The starting design is a helical minibinder of 65 residues, and its target is a Knr4/Smi1-like domain-containing protein from Bacillales. How it sits on that target is uncertain, because modelling gives it no reliable placement. All structures and binding effects described here are computed rather than measured, and they may be mistaken.

Target sequence: MTRFTETNGPLSMEQIEKFESKHGITLPDQYKGFLQEFNGGRPVPKMFKISDEQGPDIVRLFFGIGDMYGNLDENIKIYEDRLPIGFVPIGNDPGGNLICIGTDEEFAGKIYFWDHEEEPEDPDDMSNVYLIANSFSDFLVQMYENPYT

Starting binder sequence: MSKDLSPGEQKALRREARAFVARARQGLVTNEEIREVIDEWEASGVSLLRRFIVRLRRVLEERAQ

Here is the predicted structure of the unmutated complex.
Amino acid sequence: MTRFTETNGPLSMEQIEKFESKHGITLPDQYKGFLQEFNGGRPVPKMFKISDEQGPDIVRLFFGIGDMYGNLDENIKIYEDRLPIGFVPIGNDPGGNLICIGTDEEFAGKIYFWDHEEEPEDPDDMSNVYLIANSFSDFLVQMYENPYT
Amino acid sequence: MSKDLSPGEQKALRREARAFVARARQGLVTNEEIREVIDEWEASGVSLLRRFIVRLRRVLEERAQ
């Protein structure tokens, strides 16, 4: 079971709905459940695989709603013109890459890795984006500990 | 949901919306033009435009300060 440290929760559903309205988005239910209980934090375990070719990475931090360090509002504002439409940045790795959740159509609920070093001219080409899980819960379950520590 | 736009039509609309928001942020369009576009996009009922409307309203708010 994934645990979280440095959490900022809980949130009411009203607070989450206000956030959704503010940004014009509808967040997936599993991710909203995480926000309600924890509102961001550092996962344990934290390792995941980007792909067989790209290899392993870690989640540094999942963002929360509020004005804490690593908050959703600030990261949405910073990245909204650089991400595919409907992608919400929900966390990062140490290198400045993003973990994103899709909110629209065929992307809804899916979890993606966004490589900040390979940005295309048109963000919606998604050439620097990797599908890493089909839901937020699946992403949490797949994470693992560094086998050498 | 989407107003029966094809994938190609949605892609073109997103590109146009991104371009307009960029021009608005660069100061290349007037507040009146921004308000007219917001009104048109709201009337269209096209859901993908909702988040671009939020961005344009933010531009107007920032200009008013």

Each step makes one change to the reference, the best binder up to that point, and is judged against it. The starting design is the first reference.

## Step 1: Gln10Arg

Gln10Arg adds a positive charge to the binder's first helix, where the glutamine has no assignable contacts. In silico, the change should leave affinity for the target about the same. The variant also lacks a reliable placement, and the starting design remains the reference.

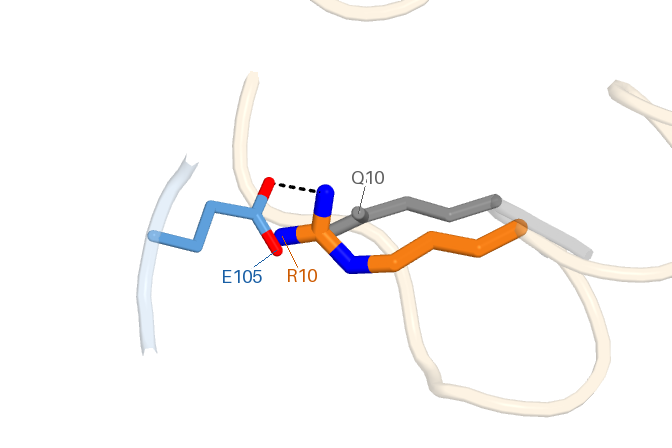
Gln10Arg and target Glu105, with the old side chain in gray, the new one in orange and the target residue in blue. The close-ups each come from a single predicted structure, whose polar contacts are dashed; the discussion ignores those that don't recur across predictions.

## Step 2: Glu62Arg

Glu62Arg reverses a charge in the binder's third helix, at a glutamate whose partners are unknown. The variant is predicted to be a weaker binder than the reference. With neither complex well defined, contacts cannot explain the loss. Glu62 stays.

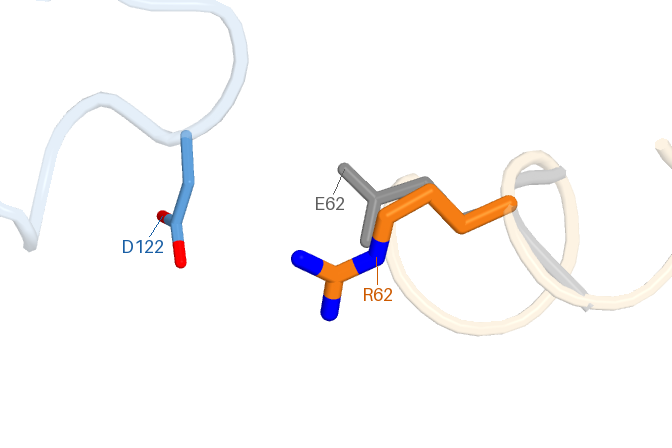
Glu62Arg and target Asp122, with the old binder laid onto the new pose.

## Step 3: Arg58Tyr

Arg58Tyr puts an aromatic ring in the third helix, replacing an arginine with no established contacts. Relative to the reference, the change seems to disfavor complex formation in the model. No dependable structure emerges to suggest why, and Arg58 is kept.

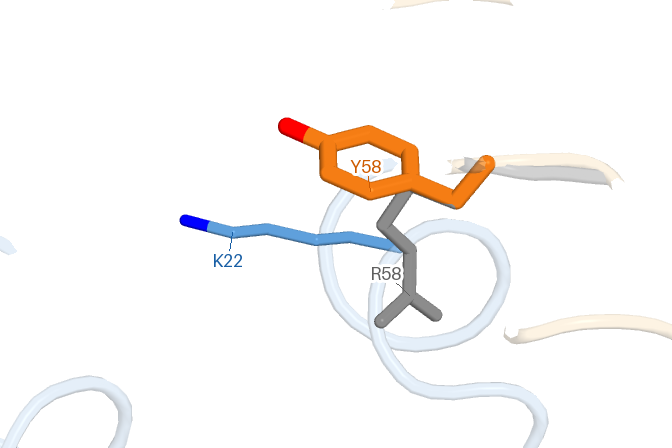
Arg58Tyr and target Lys22, with the old binder superimposed on the new pose.

## Step 4: Arg18Ile

Arg18Ile exchanges a first-helix arginine, its partners undefined, for a branched hydrophobic residue. The change is predicted to destabilize binding. The binder's position remains uncertain, so the cause is open, and the reference is unchanged.

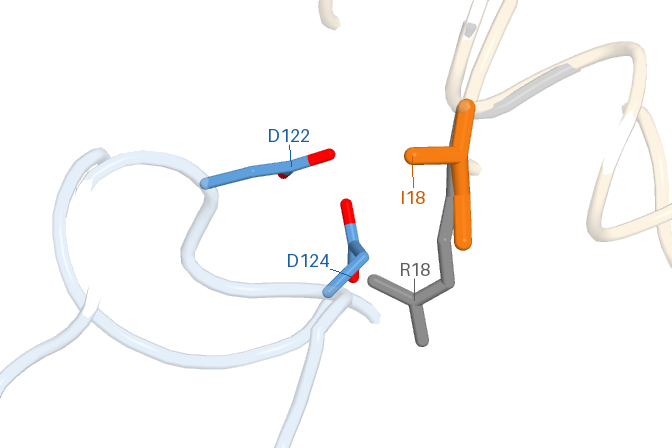
Arg18Ile and target Asp122 and Asp124, with the old binder laid onto the new pose.

## Step 5: Arg18His

Arg18His replaces the same arginine with a shorter, mostly neutral ring. In silico, this should lower affinity. Again there are no trustworthy contacts to inspect, though losses with both a hydrophobic and a polar replacement suggest that arginine's length or charge matters. Arg18 stays.

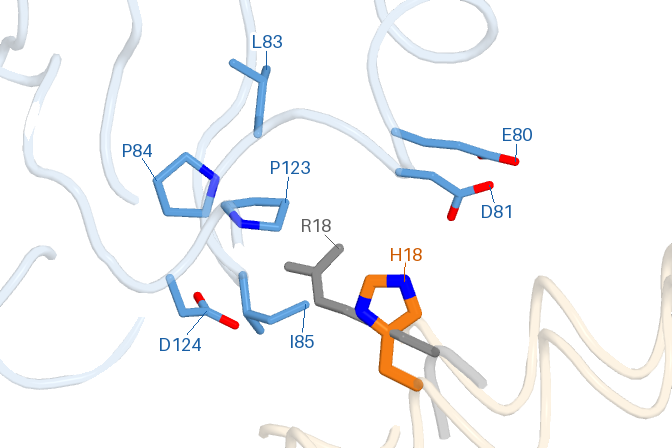
Arg18His with target residues including Leu83, Pro123 and Asp124.

## Step 6: Arg51Glu

Arg51Glu turns a positive side chain in the third helix into a negative one. The arginine has no assignable contacts. The variant is predicted to be a stronger binder, and it becomes the reference.

The complex now has a well-defined arrangement. Binder Glu51 rests against target Ile25 and Ile85 and forms a hydrogen bond with the backbone of target Gly86, all in loops. Its methylene groups probably suit the isoleucines while its carboxylate accepts the hydrogen bond. Arginine is bulkier, and its side chain cannot act as an acceptor.

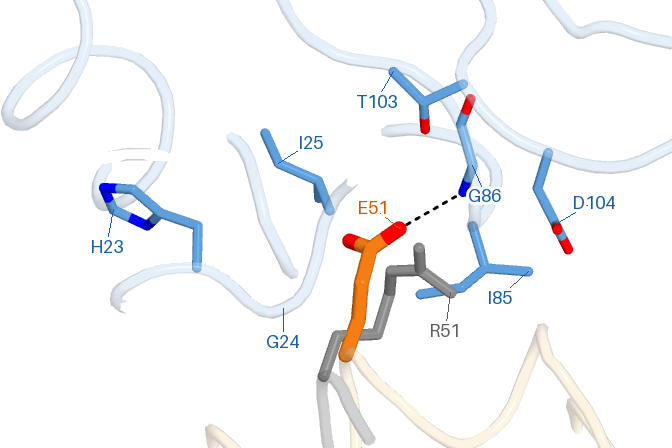
Arg51Glu with target residues including Ile25, Ile85 and Gly86.

## Step 7: Arg25His

Arg25His alters a first-helix residue that forms salt bridges with Glu80 and Asp81 in a target helix. Relative to the reference, the change is predicted to strongly disfavor complex formation. The binder loses its defined placement, probably because histidine has neither the reach nor the steady positive charge to engage this acidic pair. Arg25 is retained.

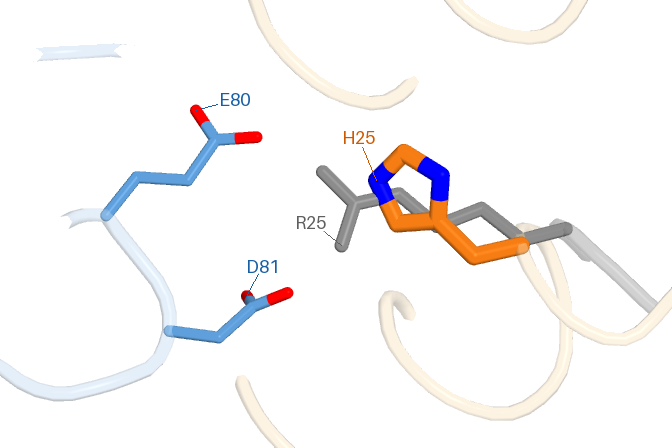
Arg25His with target Glu80 and Asp81.

## Step 8: Arg18Thr

Arg18Thr shortens a residue whose role can now be seen. Binder Arg18 hydrogen-bonds to the backbone of target Leu83, lies against Pro123 and forms a salt bridge with Asp124. The computed verdict is a large destabilization of binding. The variant cannot be placed reliably, and a small neutral side chain seems unable to span these partners, which also fits the isoleucine and histidine results. Arg18 stays.

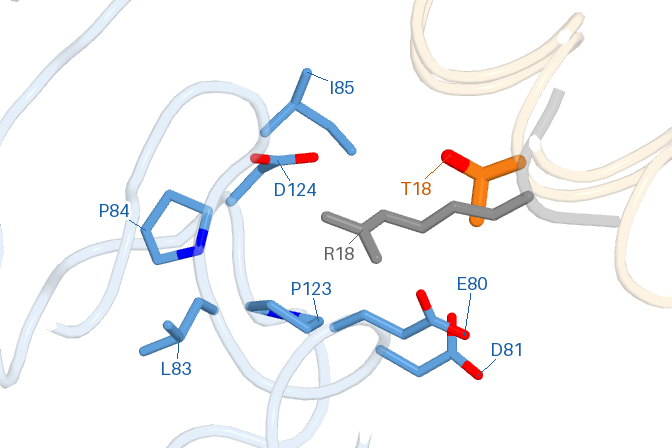
Arg18Thr with target residues including Leu83, Pro123 and Asp124.

## Step 9: Glu51Gly

Glu51Gly removes the binder side chain that meets target Ile25, Ile85 and Gly86. In silico, this should lower affinity sharply. No dependable complex remains. The likely cause is the loss of both packing and the hydrogen bond, and glycine may also loosen the helix. Glu51 is kept.

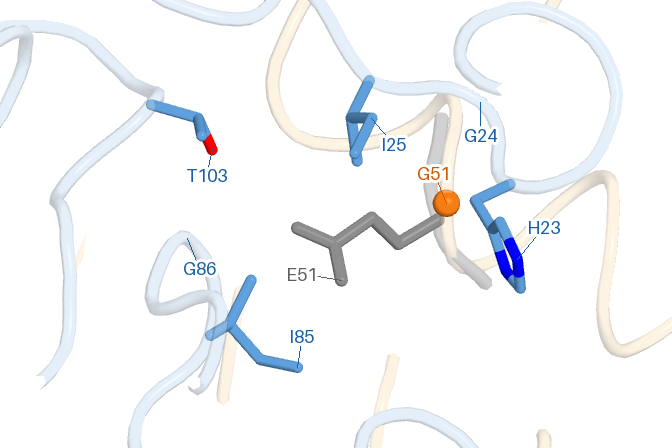
Glu51Gly with target residues including Ile25, Ile85 and Gly86.

## Step 10: Val54Ala

Val54Ala trims a third-helix residue that sits against target His23. The variant is predicted to be a much stronger binder and becomes the reference, carrying Arg51Glu with it.

Ala54 still touches His23, so the contacts alone do not explain the gain. A methyl group may fit this spot more comfortably than a branched side chain, and alanine also favors helix formation more than valine does.

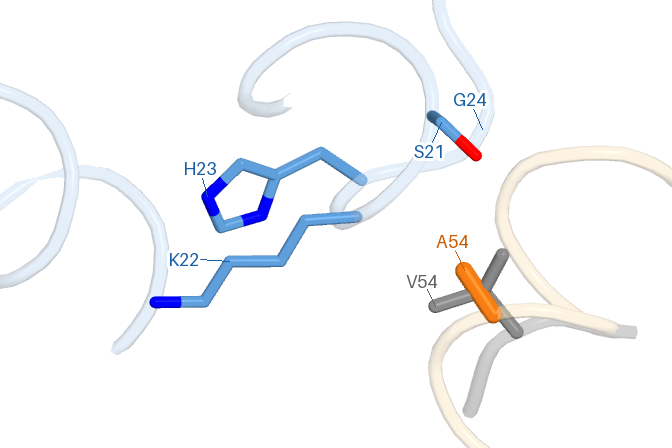
Val54Ala with target Ser21, Lys22, His23 and Gly24.

## Step 11: Arg18Phe

Arg18Phe substitutes a large aromatic group for the binder arginine that engages target Leu83, Pro123 and Asp124. Relative to the reference, it seems to greatly hinder complex formation in the model. The binder's placement becomes uncertain. Bulk is apparently insufficient here, since phenylalanine can supply neither the hydrogen bond nor the salt bridge. The reference stands.

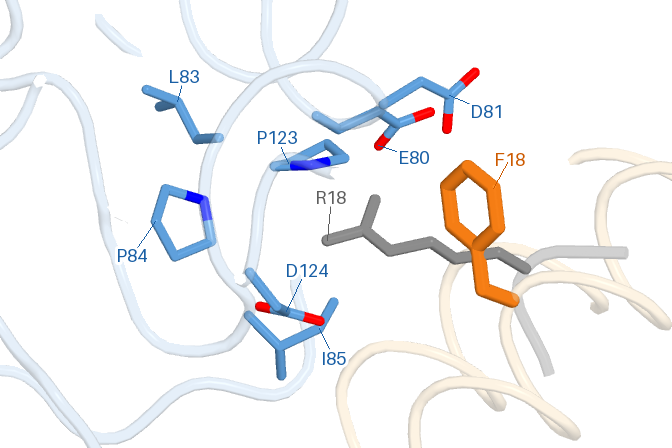
Arg18Phe with target residues including Leu83, Pro123 and Asp124.

## Step 12: Glu51Gln

Glu51Gln keeps the length but removes the charge of the binder residue contacting target Ile25, Ile85 and Gly86. The predicted effect on binding is destabilizing.

Gln51 preserves those contacts and adds a hydrogen bond to target Asp104. Elsewhere, however, binder Ser47 loses its hydrogen bonds to target Asp104 and Glu105, and binder Ser2 no longer rests on Glu105. These losses may outweigh the local gain, which shows why a change must be judged across the whole interface. Glu51 stays.

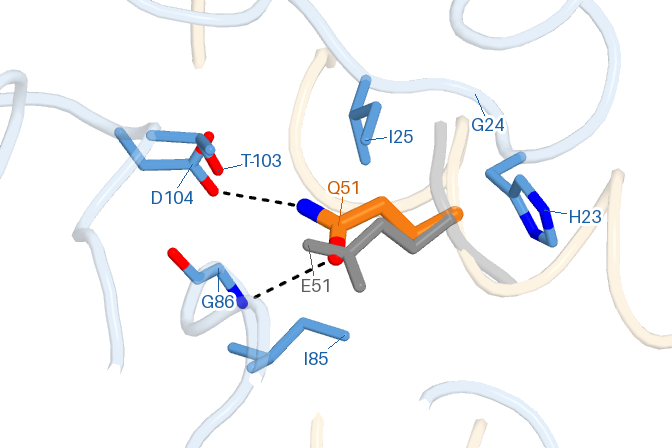
Glu51Gln with target residues including Ile25, Ile85, Gly86 and Asp104.

## Step 13: Glu51Thr

Glu51Thr places a short, branched residue where glutamate reaches the target's Ile25, Ile85 and Gly86. In silico, this should reduce affinity.

Thr51 keeps contact with Ile85 and hydrogen-bonds to the backbone of target His23, but gives up Ile25 and Gly86. Binder Arg50 gains packing with target Ile25 and a hydrogen bond to Thr26. Meanwhile, binder Ser2 and Arg14 lose packing with target Glu105 and Asp124, respectively, and binder Ser47 loses its hydrogen bond to target Asp104. The rearrangement appears to compensate only in part, and Glu51 is retained.

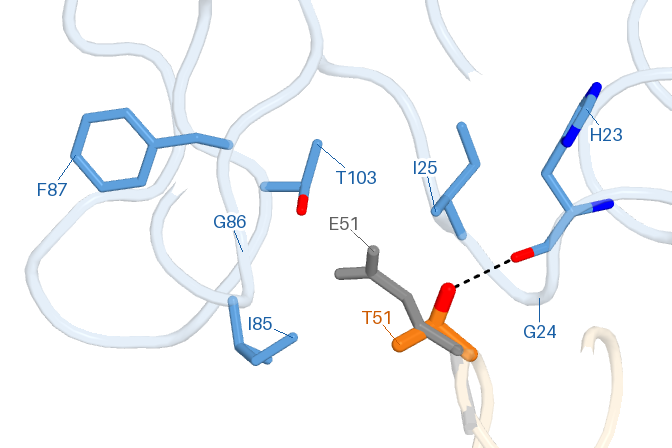
Glu51Thr with target residues including His23, Ile25, Ile85 and Gly86.

## Step 14: Lys11His

Lys11His changes a first-helix lysine that only grazes target Asp122 and Asp125. The variant is expected to bind about as well as the reference. His11 keeps a faint contact with Asp122 alone, suggesting that this position contributes little in this design. The change is not carried forward.

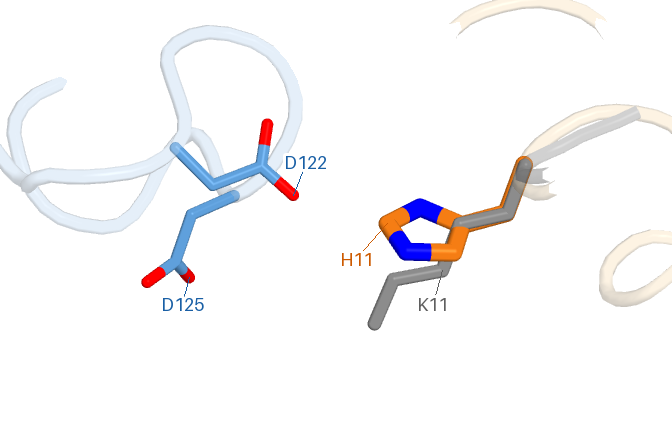
Lys11His with target Asp122 and Asp125.

## Step 15: Glu51Asp

Glu51Asp keeps the charge but removes a methylene from the binder side chain that meets target Ile25, Ile85 and Gly86. Relative to the reference, it is predicted to strongly disfavor complex formation.

The variant has no reliable placement. Aspartate probably falls short of Gly86 and holds its charge too near the isoleucines. Threonine is also short, but it is neutral and offers a methyl group, which may explain its milder penalty. Glu51 stays.

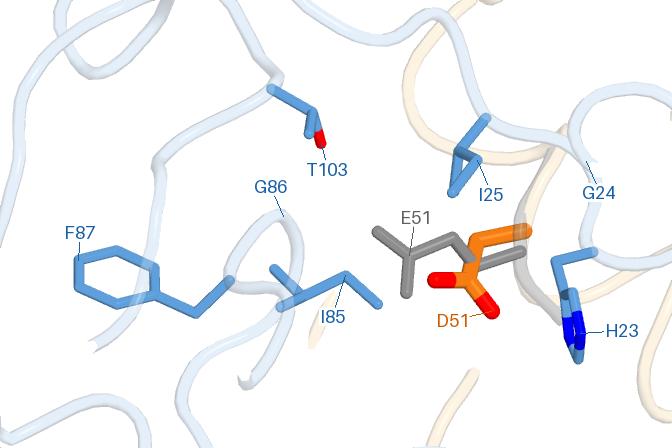
Glu51Asp with target residues including Ile25, Ile85 and Gly86.

## Step 16: Arg55Lys

Arg55Lys swaps one positive residue for another in the third helix. The arginine lies along target Glu80, hydrogen-bonds to its backbone and forms salt bridges with both Glu80 and Asp81. The computed verdict is a severe destabilization of binding.

The complex is no longer well defined. Arginine's broad guanidinium group can serve several acceptors in one plane, an arrangement that lysine's amino group probably cannot reproduce. Arg55 is kept.

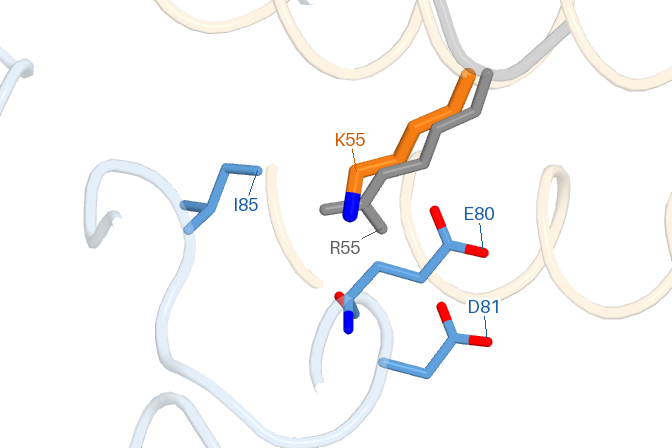
Arg55Lys with target Glu80, Asp81 and Ile85.

## Step 17: Leu48Phe

Leu48Phe enlarges a hydrophobic residue in the third helix that only brushes target Ile85 and Asp104. In silico, this should raise affinity, and the variant becomes the reference.

Phe48 makes fuller contact with Ile85, although binder Ser2 loses its packing against target Glu105. The ring likely covers nonpolar surface that leucine leaves exposed.

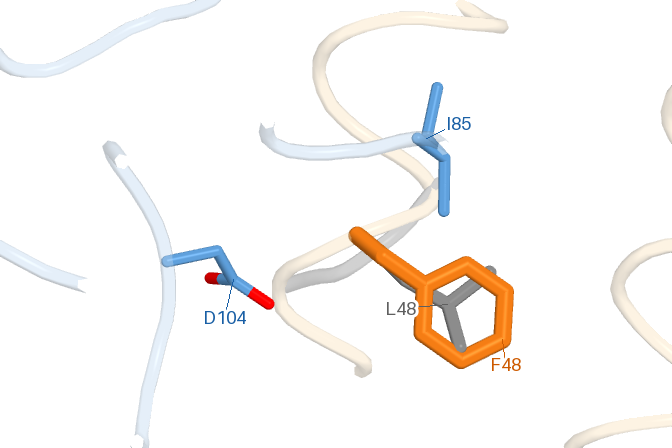
Leu48Phe with target Ile85 and Asp104.

## The resulting design

The best design in the series is Leu48Phe/Arg51Glu/Val54Ala, with all three changes in the third helix. It is predicted to bind far better than the starting design, and its interface is modelled with confidence.

Final binder sequence: MSKDLSPGEQKALRREARAFVARARQGLVTNEEIREVIDEWEASGVSFLREFIARLRRVLEERAQ

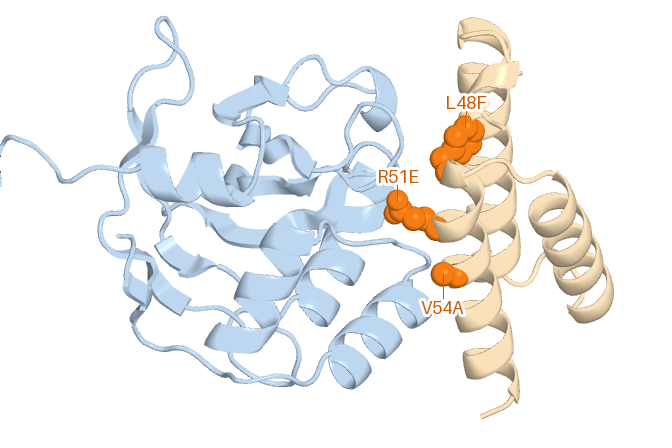
The whole final complex, with the target in pale blue, the binder in pale orange and the side chains changed by Leu48Phe/Arg51Glu/Val54Ala as orange spheres.

## What this target wants from a binder

The predictions favor a binder that covers target Ile85 with nonpolar surface and meets the nearby acidic residues with arginines. In the final model, binder Arg14, Phe48, Glu51 and Phe52 gather around Ile85. Binder Arg25 and Arg55 pair with target Glu80 and Asp81, with binder Arg58 joining them at Glu80, while binder Arg14 and Arg18 pair with target Asp124.

Further polar contacts link binder Ser2, Ser47 and Arg50 to the target loop bearing Asp104 and Glu105, but no step tests them directly. Binder Lys11 forms a salt bridge with target Asp125 in the final model, although an earlier reference tolerates histidine there.

The clearest predicted preferences are for arginine at binder positions 18, 25 and 55, and for glutamate at 51, where it can lie against target Ile25 and Ile85 and still reach the Gly86 backbone. Small alanine is favored over valine at binder position 54, and aromatic phenylalanine over leucine at 48. The predictions argue against shortening, neutralizing or reversing the charge of Glu51, and against replacing the key arginines, even with lysine at 55. They also disfavor Arg58Tyr and Glu62Arg, though these are tested only in the starting design.